Mutating an antibody Fv against the GGDEF domain of the E. coli diguanylate cyclase DgcM

Target sequence: QDYSLLLIDTDRFKHINDLYGHSKGDEVLCALARTLESCARKGDLVFRWGGEEFVLLLPRTPLDTALSLAETIRVSVAKVSISGLPRFTVSIGVAHHEGNESIDELFKRVDDALYRAKNDGRNRVLAA

Starting Fv: VH: EVQLVESGGGLVQPGRSLRLSCTASGFTFGDYNMSWVRQAPGKGLEWVAEIFAYSPLGHTEYAESVKGRFTISRDDSKSIVYLQMNSLRTEDTALYYCTRVSAAVASGTGSFIRVMDVWGKGTTVTVSS VL: DIQMTQSPSSVSASVGDRVTITCRASQSISSILNWYQQKPGKAPKLLIYAASTLQSGVPSRFSGSGSGTDFTLTISSLQPEDFASYFCQQSYSTPLTFGGGTKVEME

Co-folded model of the target and the binder:
């Protein structure tokens, strides 16, 4: 099956909560959710995954297309303005499902890619 | 079979407007960012503008030299990207290329990179008094 | 904006020569650099992306290297069809910017 997975995490989310309060953190997550829904194509699935992470499941989507969508999400988030909050960014891991791979193996690959994106300076898209 | 065909170039006076069109075929247009790159006579390449795929509000990016004067747009149903050029100046004189922008990955690191992997033949804009 | 400084601006070479072109970014761009070839009267063609990865269909005599600020395009044994202009281009941050180009011409 030809599908791809995005794992999206808000950069420095703990810092946002610590400096601007939990209410502003919730506004960030709501704005991120709205941005993801607006960028998603018909048939794409958006899930909240843990506290500050989101997942997009992209049916019938090769890696290069998934990367283009991920980059659109990243740049769109960077333009979101919330009153009383500096601009914020996301980091995104991207993986395309490989033939013999289980869903758990795919998720580990995309999670590792997200981890690397955060360690490489955040505000970026990396493929698994 | 992947093709980009530009049109709409011509000779115009400074301060006037032109609209360039680029018709795409042979690929799923809505899945790709599209861009314009220009080349003044005898000069190098200058990225002008880019419009992103999957952005319902049409995320766009512009070179500083054209910001506020040029507008990039797309019609996914017709597979066309446009460049509206207002308040043209003599320094806008160039061959304007339409490009398809793809996402690529550095092997080993997973680094994401935008590449202009398909180019049209260009359309010439001459701005002269 | 990230400035891309390319050198030399031109090089005269013969078929069979090794040609080296350099590109320097005004700040680190990791490996997020592309190389394009442009023959006279033609549109540019993507040669190398991500500093070192050859685009499909590009001959193995072309190679790219570098990371950070300093990048190199090498043609190991110049062929007649390689006489062209070459441009580096960073995709690290907007605006996307090109080097000034290097014209490789017959000696």
């Amino acid at each position: 099956q030809d599908y791809s997975l995005l794992l999206i995490d808000t950069d420095r989310f703990k810092h946002i909560n610590d400096l601007y309060g939990h209410s502003k953190g919730d506004e960030v997550l709501c704005a991120l959710a709205r941005t993801l829904e607006s960028c998603a194509r018909k048939g794409d699935l958006v899930f909240r995954w843990g506290g500050e992470e989101f997942v997009l499941l992209l049916p019938r989507t090769p890696l290069d297309t998934a990367l283009s969508l991920a980059e659109t999400i990243r740049v769109s988030v960077a333009k979101v303005s919330i009153s009383g909050l500096p601009r914020f960014t996301v980091s995104i891991g991207v993986a395309h499902h490989e033939g013999n791979e289980s869903i758990d193996e795919l998720f580990k690959r995309v999670d590792d890619a997200l981890y690397r994106a955060k360690n490489d300076g955040r505000n970026r898209v990396l493929a698994a | 079979e992947v093709q980009l065909v530009e049109s709409g170039g011509g000779l115009v006076q400074p301060g006037r407007s032109l609209r360039l069109s680029c018709t795409a075929s042979g690929f799923t247009f809505g899945d790709y960012n599209m861009s314009w790159v220009r080349q003044a006579p005898g000069k190098g390449l200058e990225w002008v503008a880019e419009i992103f795929a999957y952005s319902p509000l049409g995320h766009t990016e512009y070179a500083e030299s054209v910001k506020g004067r040029f507008t990039i747009s797309r019609d996914d149903s017709k597979s066309i990207v446009y460049l509206q050029m207002n308040s043209l100046r003599t320094e806008d004189t160039a061959l304007y290329y339409c490009t398809r922008v793809s996402a690529a990955v550095a092997s080993g690191t997973g680094s994401f990179i935008r590449v202009m992997d398909v180019w049209g033949k260009g359309t010439t804009v001459t701005v002269s008094s | 904006d990230i400035q891309m400084t390319q050198s030399p601006s031109s090089v005269s070479a013969s078929v069979g020569d090794r040609v080296t072109i350099t590109c320097r970014a005004s700040q680190s761009i990791s490996s997020i650099l592309n190389w394009y070839q442009q023959k006279p009267g033609k549109a540019p063609k993507l040669l190398i992306y991500a500093a070192s990865t050859l685009q499909s269909g590009v001959p193995s005599r072309f190679s790219g290297s570098g990371s950070g600020t300093d990048f190199t395009l090498t043609i190991s044994s110049l062929q007649p069809e390689d006489f062209a202009s070459y441009f580096c281009q960073q995709s690290y941050s907007t605006p996307l910017t090109f080097g000034g180009g290097t014209k490789v011409e017959m000696e």

The site is mostly helical, centred on target L63 to K79, with S38 to R41 on one side and R116 and the V125 to A127 strand on the other. At the start, CDR-H2 sits around target T72, CDR-H1 touches T65, and CDR-H3 covers L67 and hydrogen bonds to the strand.

Antibody residues are marked VH or VL and numbered sequentially along each chain. The template is the best design so far, on which each trial builds. All structures and outcomes here are computed predictions, untested by experiment.

1. VH A53L + S111G. In CDR-H2, VH A53 makes a backbone hydrogen bond to target T72, while VH S111 in CDR-H3 grazes target L126. Per the model, the pair probably boosts affinity, and it becomes the template. The leucine keeps the hydrogen bond and takes over packing against target S68 from VH Y54, while the glycine still only brushes L126. Better coverage of the helix by a larger hydrophobic side chain is a plausible reason, though this trial cannot separate the mutations.

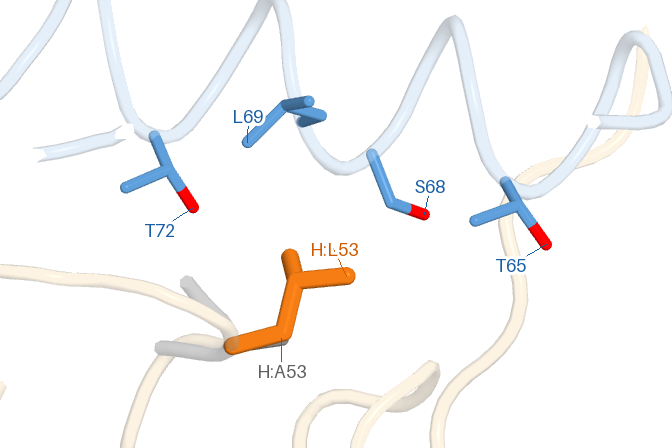
VH A53L near target T65, S68, L69 and T72, with the old side chain gray, the new one orange and target residues blue. The close-ups each come from a single predicted structure, whose polar contacts are dashed; the text goes by what most predictions agree on, which may be fewer bonds.

2. VH A104R + I113V with VL P95L + L96F. None of these CDR3 residues has a lasting contact with the target. Owing to the four mutations, the predicted complex strengthens slightly, and all are carried forward. The replacements make no lasting contact either, so the interface does not explain the gain.

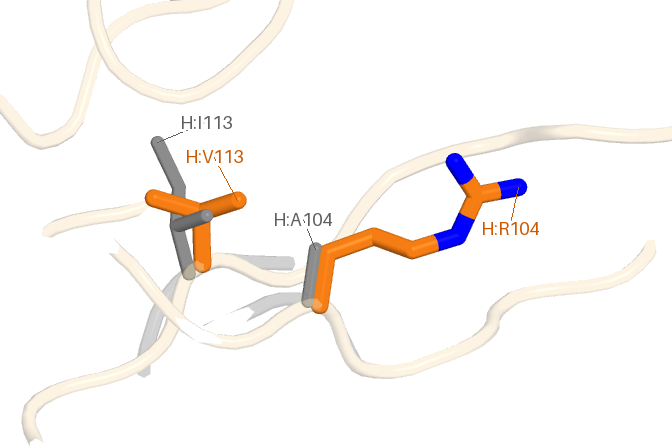
VH A104R + I113V, with no target residue near enough to draw.

3. VH L57G. This CDR-H2 leucine does not steadily touch the target. The glycine variant is predicted to perform better than the template and replaces it. No new contact appears. Glycine allows backbone angles that leucine disfavors, so it may help the loop settle into its bound shape.

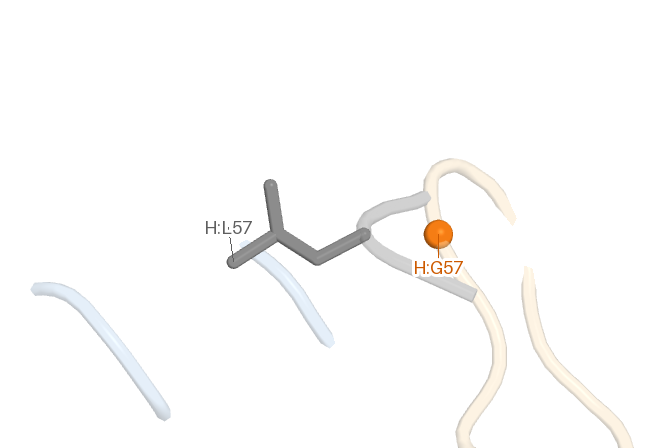
VH L57G, with no target residue within drawing range.

4. VH S55Y + P56R. The serine has no stable partner on the target, and the proline rests against target S38. Per the model, the pair probably leaves affinity about the same, so the template stays. The tyrosine reaches target A40 and R41, and VH Y54 gains a hydrogen bond to S38. However, the arginine only skims S38 and VH F52 loses target V75, so gains and losses may cancel.

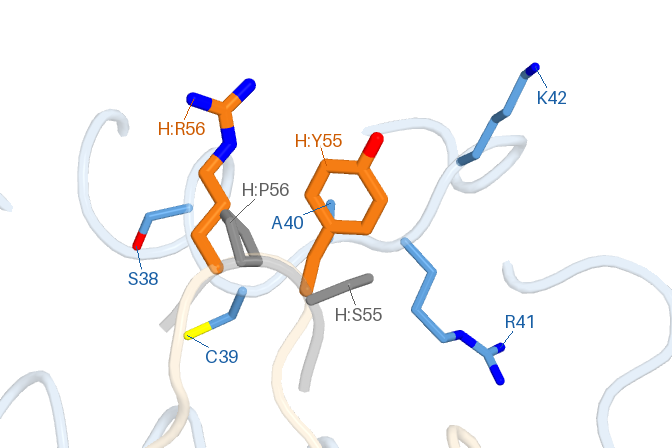
VH S55Y + P56R beside the target stretch from S38 to K42.

5. VH L53A + G111A. The leucine now lies against target S68 and L69 and has the backbone hydrogen bond to T72, while the glycine brushes L126. Owing to these mutations, the modelled complex weakens, and both are dropped. VH A53 keeps the hydrogen bond but loses the packing, and VH A111 still just grazes L126. VH Y54 trades target C39 for T65, S68 and L69, apparently without making up for the leucine, and VH V105 loses target L63. Either mutation could contribute.

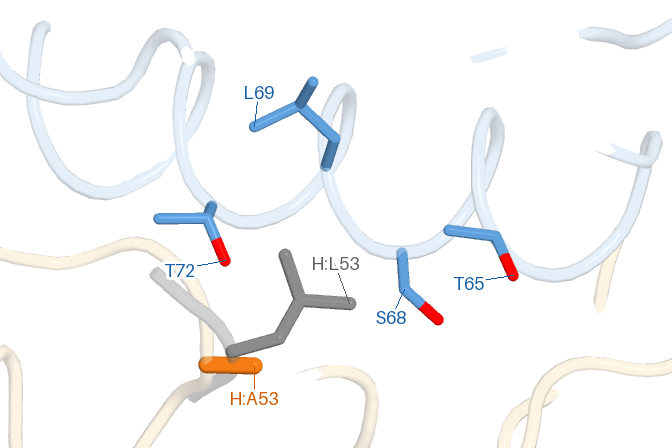
VH L53A with target T65, S68, L69 and T72.

6. VH D31Y + A103P. The CDR-H1 aspartate forms a salt bridge with target R41 and touches T65, while the CDR-H3 alanine sits against D64 and L67. This variant is predicted to perform far worse than the template and is discarded. Both new residues keep the packing, but the salt bridge goes, as do the contacts of VH Y54 with target C39 and VH V105 with L63. Losing the charge may hurt, or proline may strain CDR-H3.

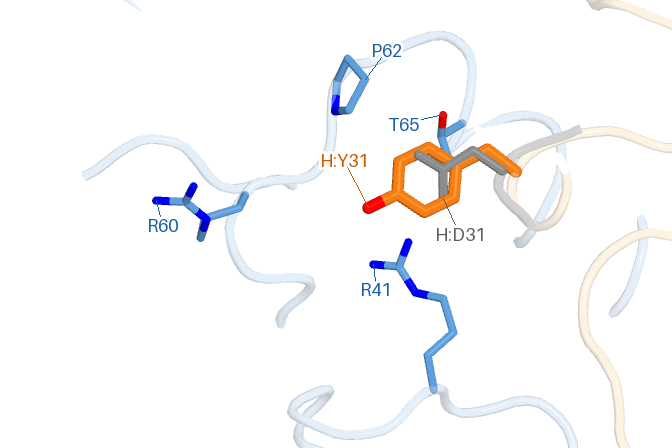
VH D31Y among target R41, R60, P62 and T65.

7. VH L53I. The leucine covers target S68 and L69, with its backbone bonded to T72. Per the model, this mutation probably does not alter affinity, and leucine stays. Isoleucine makes the same contacts, suggesting that either aliphatic shape fits. VH Y54 also picks up target L69, and VH P56 picks up C39 and S76, with no evident benefit.

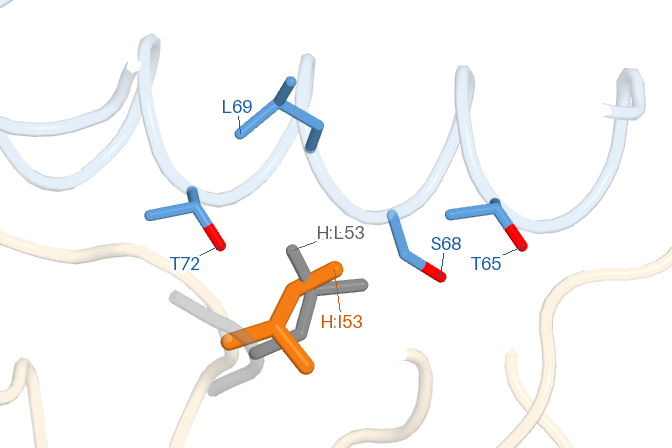
VH L53I facing target T65, S68, L69 and T72.

8. VH F52P + G58K. The phenylalanine spans target E71, T72 and V75, and the glycine has no regular contact. Owing to the pair, the predicted complex strengthens a little, making this the template. The proline touches only T72 and the lysine grazes target S38. Hydrogen bonds appear from the VH D31 backbone to target T65, from VH S55 to the S38 backbone, and from VH H59 to S38. Some CDR-H2 packing on target S38, C39 and V75 is lost, so a reshaped loop may be trading packing for polar contacts.

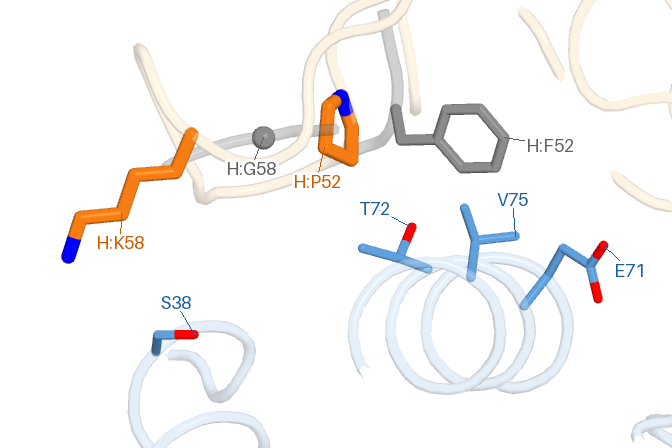
VH F52P + G58K with target S38, E71, T72 and V75.

9. VH L53I, now next to VH P52. In this template the leucine contacts just target L69. The variant is predicted to perform on par with the template and is not kept. Isoleucine leans on target R41 instead, while VH S55 loses its bond to S38 and VH H59 its packing on S76. Aliphatic bulk seems to matter more here than the exact partner.

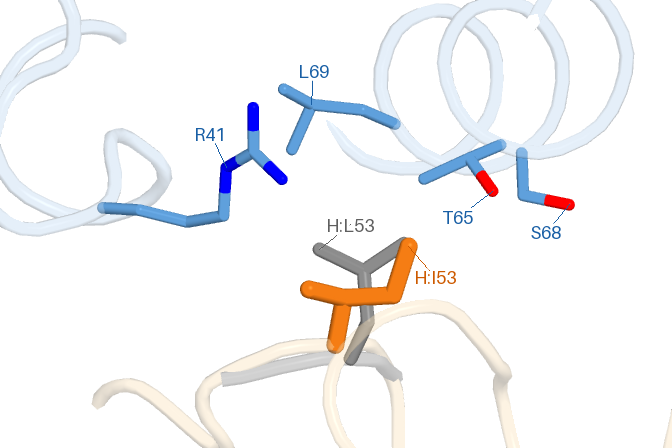
VH L53I with target R41, T65, S68 and L69.

10. VH G30S + VL T94L. The glycine has no settled contact, and the CDR-L3 threonine touches target V75. Per the model, the pair probably makes little difference to affinity, so the template stands. The serine finds no partner, and the leucine simply keeps V75. The VH D31 salt bridge to target R41 disappears, along with the VH S55 bond to S38 and VH H59 packing on S76, which suggests that none is essential.

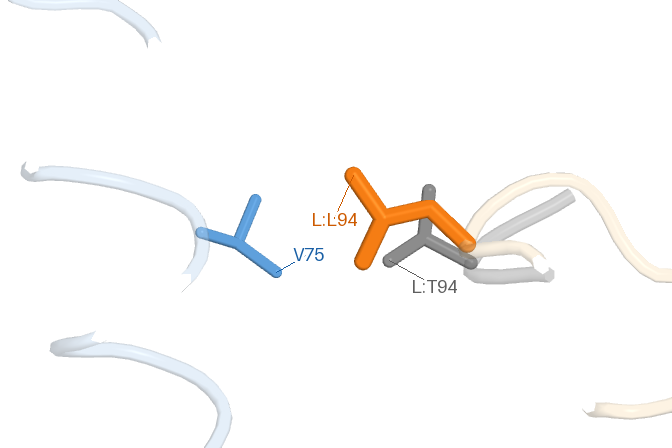
VL T94L next to target V75.

11. VH P52Q + F112L. The proline touches target T72, and the CDR-H3 phenylalanine lies across L67, E71 and V125. Owing to these mutations, the computed complex weakens, and neither is kept. Glutamine holds T72, but leucine reaches only E71. VH D31 loses its salt bridge and hydrogen bond, and CDR-H2 contacts reshuffle. The ring may be needed to bridge the hydrophobic residues of helix and strand, although removing the proline could also matter.

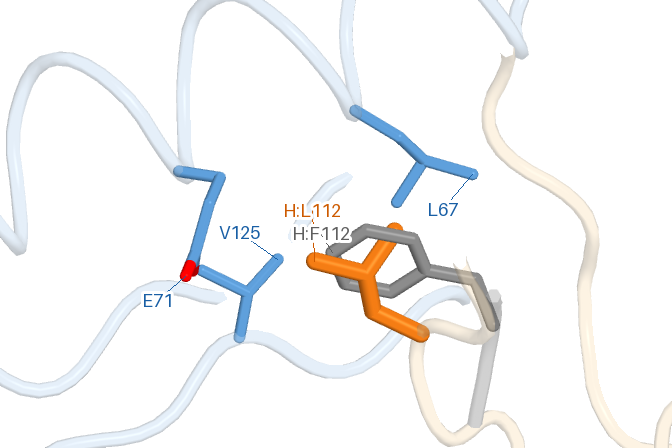
VH F112L against target L67, E71 and V125.

12. VH L53A, on its own. The leucine rests on target L69. This variant is predicted to perform far worse than the template and is rejected. The model cannot place the antibody reliably, so there are no new contacts to read. As a single mutation, it ties the loss to this side chain: a methyl group is probably too short to anchor CDR-H2 as leucine or isoleucine can.

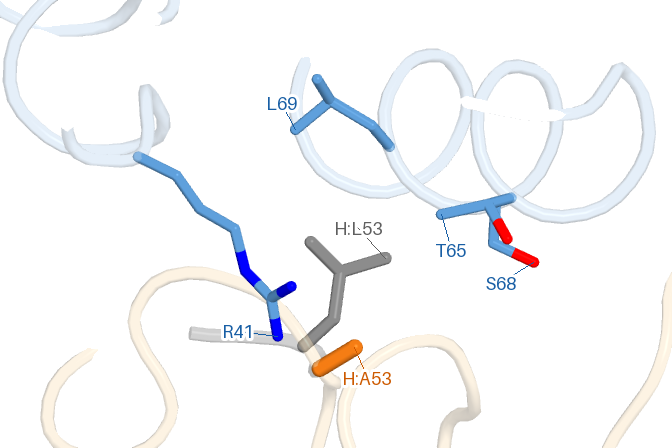
VH L53A shown with target R41, T65, S68 and L69.

13. VH A106I. This CDR-H3 alanine has no persistent target contact. Per the model, the mutation probably boosts affinity slightly, and it joins the template. Isoleucine has no persistent contact either, and the VH S55 bond to target S38 drops out. The contacts leave this gain unexplained.

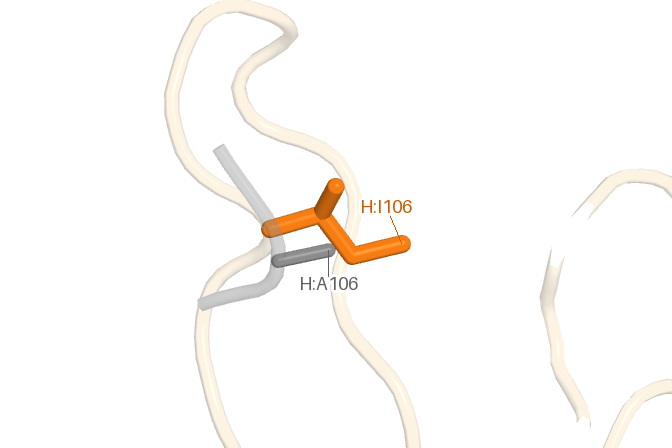
VH A106I, with no target residue close enough to show.

14. VH D31R + L53P + Y54F with VL T94N. The aspartate engages target R41 and T65, the leucine L69, the tyrosine A40 and R41, and the threonine V75. Owing to this set, the predicted complex weakens greatly, and the template is retained. The antibody shifts, with the arginine pairing with target D44 but sitting close to the positive R41. The proline and asparagine lose touch, the phenylalanine moves onto target C39, L69, T72 and S76, and framework VH E61 loses its salt bridge to K79. Charge repulsion and the missing leucine are both likely contributors.

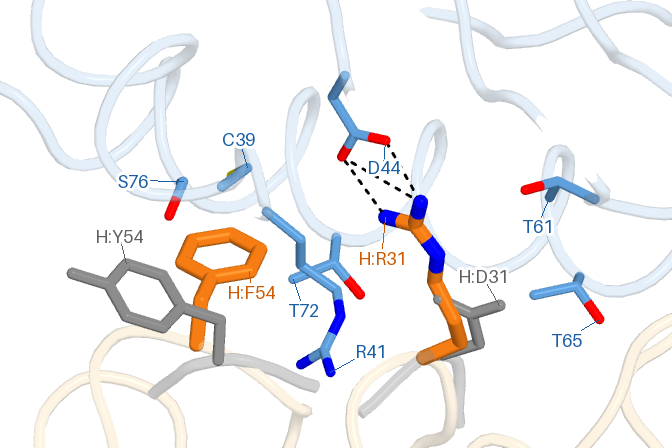
VH Y54F + D31R, with the old binder overlaid on the new pose, near target C39, R41, D44, T65, T72 and S76.

15. VL S91A. This CDR-L3 serine makes no sustained contact with the target. The variant is predicted to perform slightly better than the template and takes its place. Alanine makes no sustained contact either, but VH S55 gains packing on target C39 and VH D31 loses its salt bridge to R41. The effect is presumably indirect, perhaps through how the loops sit together.

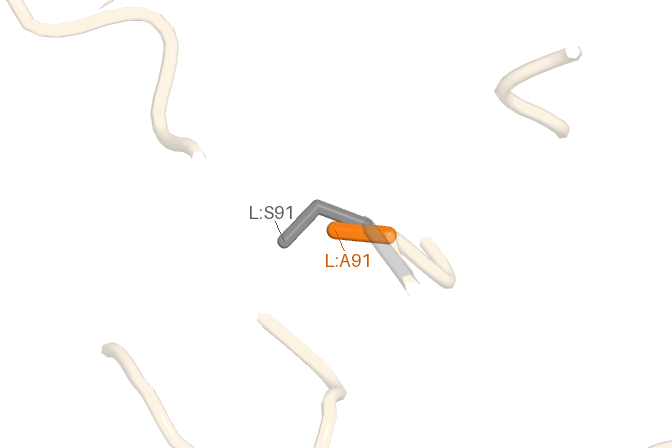
VL S91A, with no target residue near enough to appear.

16. VH Y54W + S55F + T109W + G110Y. The tyrosine hydrogen bonds to target R41 and lies against R41 and L69, while the serine bonds to the S38 backbone and touches C39. The threonine and glycine use their backbones to bond to target R116 and the A127 backbone, respectively. Per the model, the set probably lowers affinity sharply, and it is dropped. No trustworthy pose emerges. Four larger aromatics may crowd both loops out of their hydrogen bonds, but the blame cannot be divided.

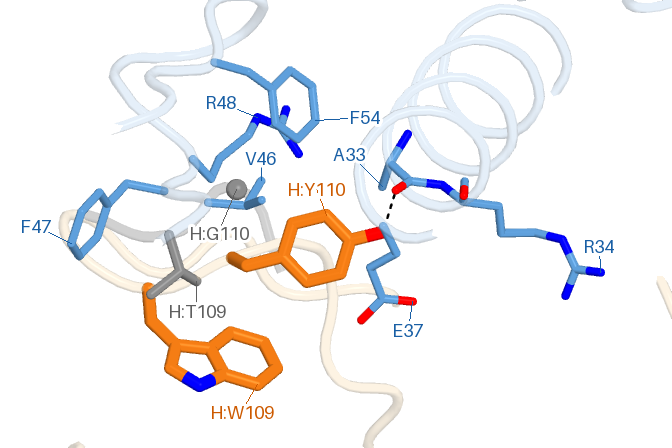
VH G110Y + T109W, with the old binder overlaid on the new pose, near target A33, R34, E37, V46, F47, R48 and F54.

The best design overall is the template from trial 15, predicted to be far better than the start and modelled with a confident interface. It carries VH F52P + A53L + L57G + G58K + A104R + A106I + S111G + I113V and VL S91A + P95L + L96F.

Final Fv: VH: EVQLVESGGGLVQPGRSLRLSCTASGFTFGDYNMSWVRQAPGKGLEWVAEIPLYSPGKHTEYAESVKGRFTISRDDSKSIVYLQMNSLRTEDTALYYCTRVSARVISGTGGFVRVMDVWGKGTTVTVSS VL: DIQMTQSPSSVSASVGDRVTITCRASQSISSILNWYQQKPGKAPKLLIYAASTLQSGVPSRFSGSGSGTDFTLTISSLQPEDFASYFCQQAYSTLFTFGGGTKVEME

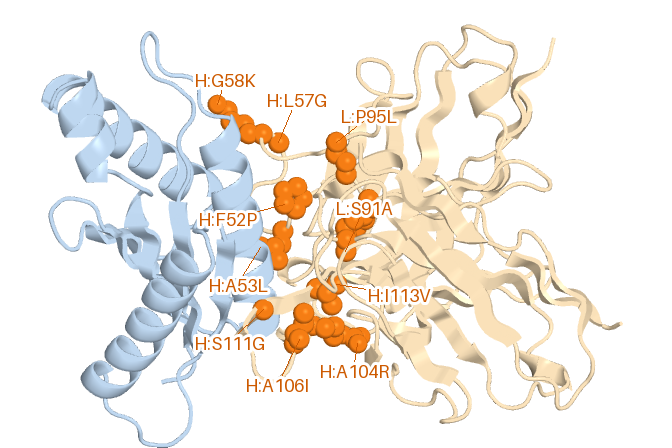
The whole final complex, with the target pale blue, the binder pale orange and side chains that differ from the start as orange spheres.

So what does this target want? The predictions favor hydrophobic cover of the helix from both heavy-chain loops. The clearest case is a bulky aliphatic residue at VH 53, near target L69, where leucine and isoleucine both serve. On less direct evidence, they favor phenylalanine at VH 112, across target L67, E71 and V125. Smaller side chains complete the packing: VH P52 on target T72, VH A103 on D64 and L67, VH V105 on L63, and VL T94 on V75.

Around that core, the favored design is polar. VH Y54 hydrogen bonds to target R41, VH S55 to S38, and VH H59 to S38 and S76, while VH E61 pairs with K79. The backbones of VH D31, T109 and G110 bond to target T65, R116 and A127, respectively. Aspartate is the safest choice seen at VH 31, although its salt bridge appears dispensable. Away from the contacts, the predictions favor glycine at VH 57 and, slightly, isoleucine at VH 106 and alanine at VL 91.

Above all, the predictions argue against alanine at VH 53. They also caution against arginine or tyrosine at VH 31, proline at VH 53 or 103, leucine at VH 112 alongside glutamine at VH 52, and loading VH 54, 55, 109 and 110 with larger aromatics, though these were tried only in combinations.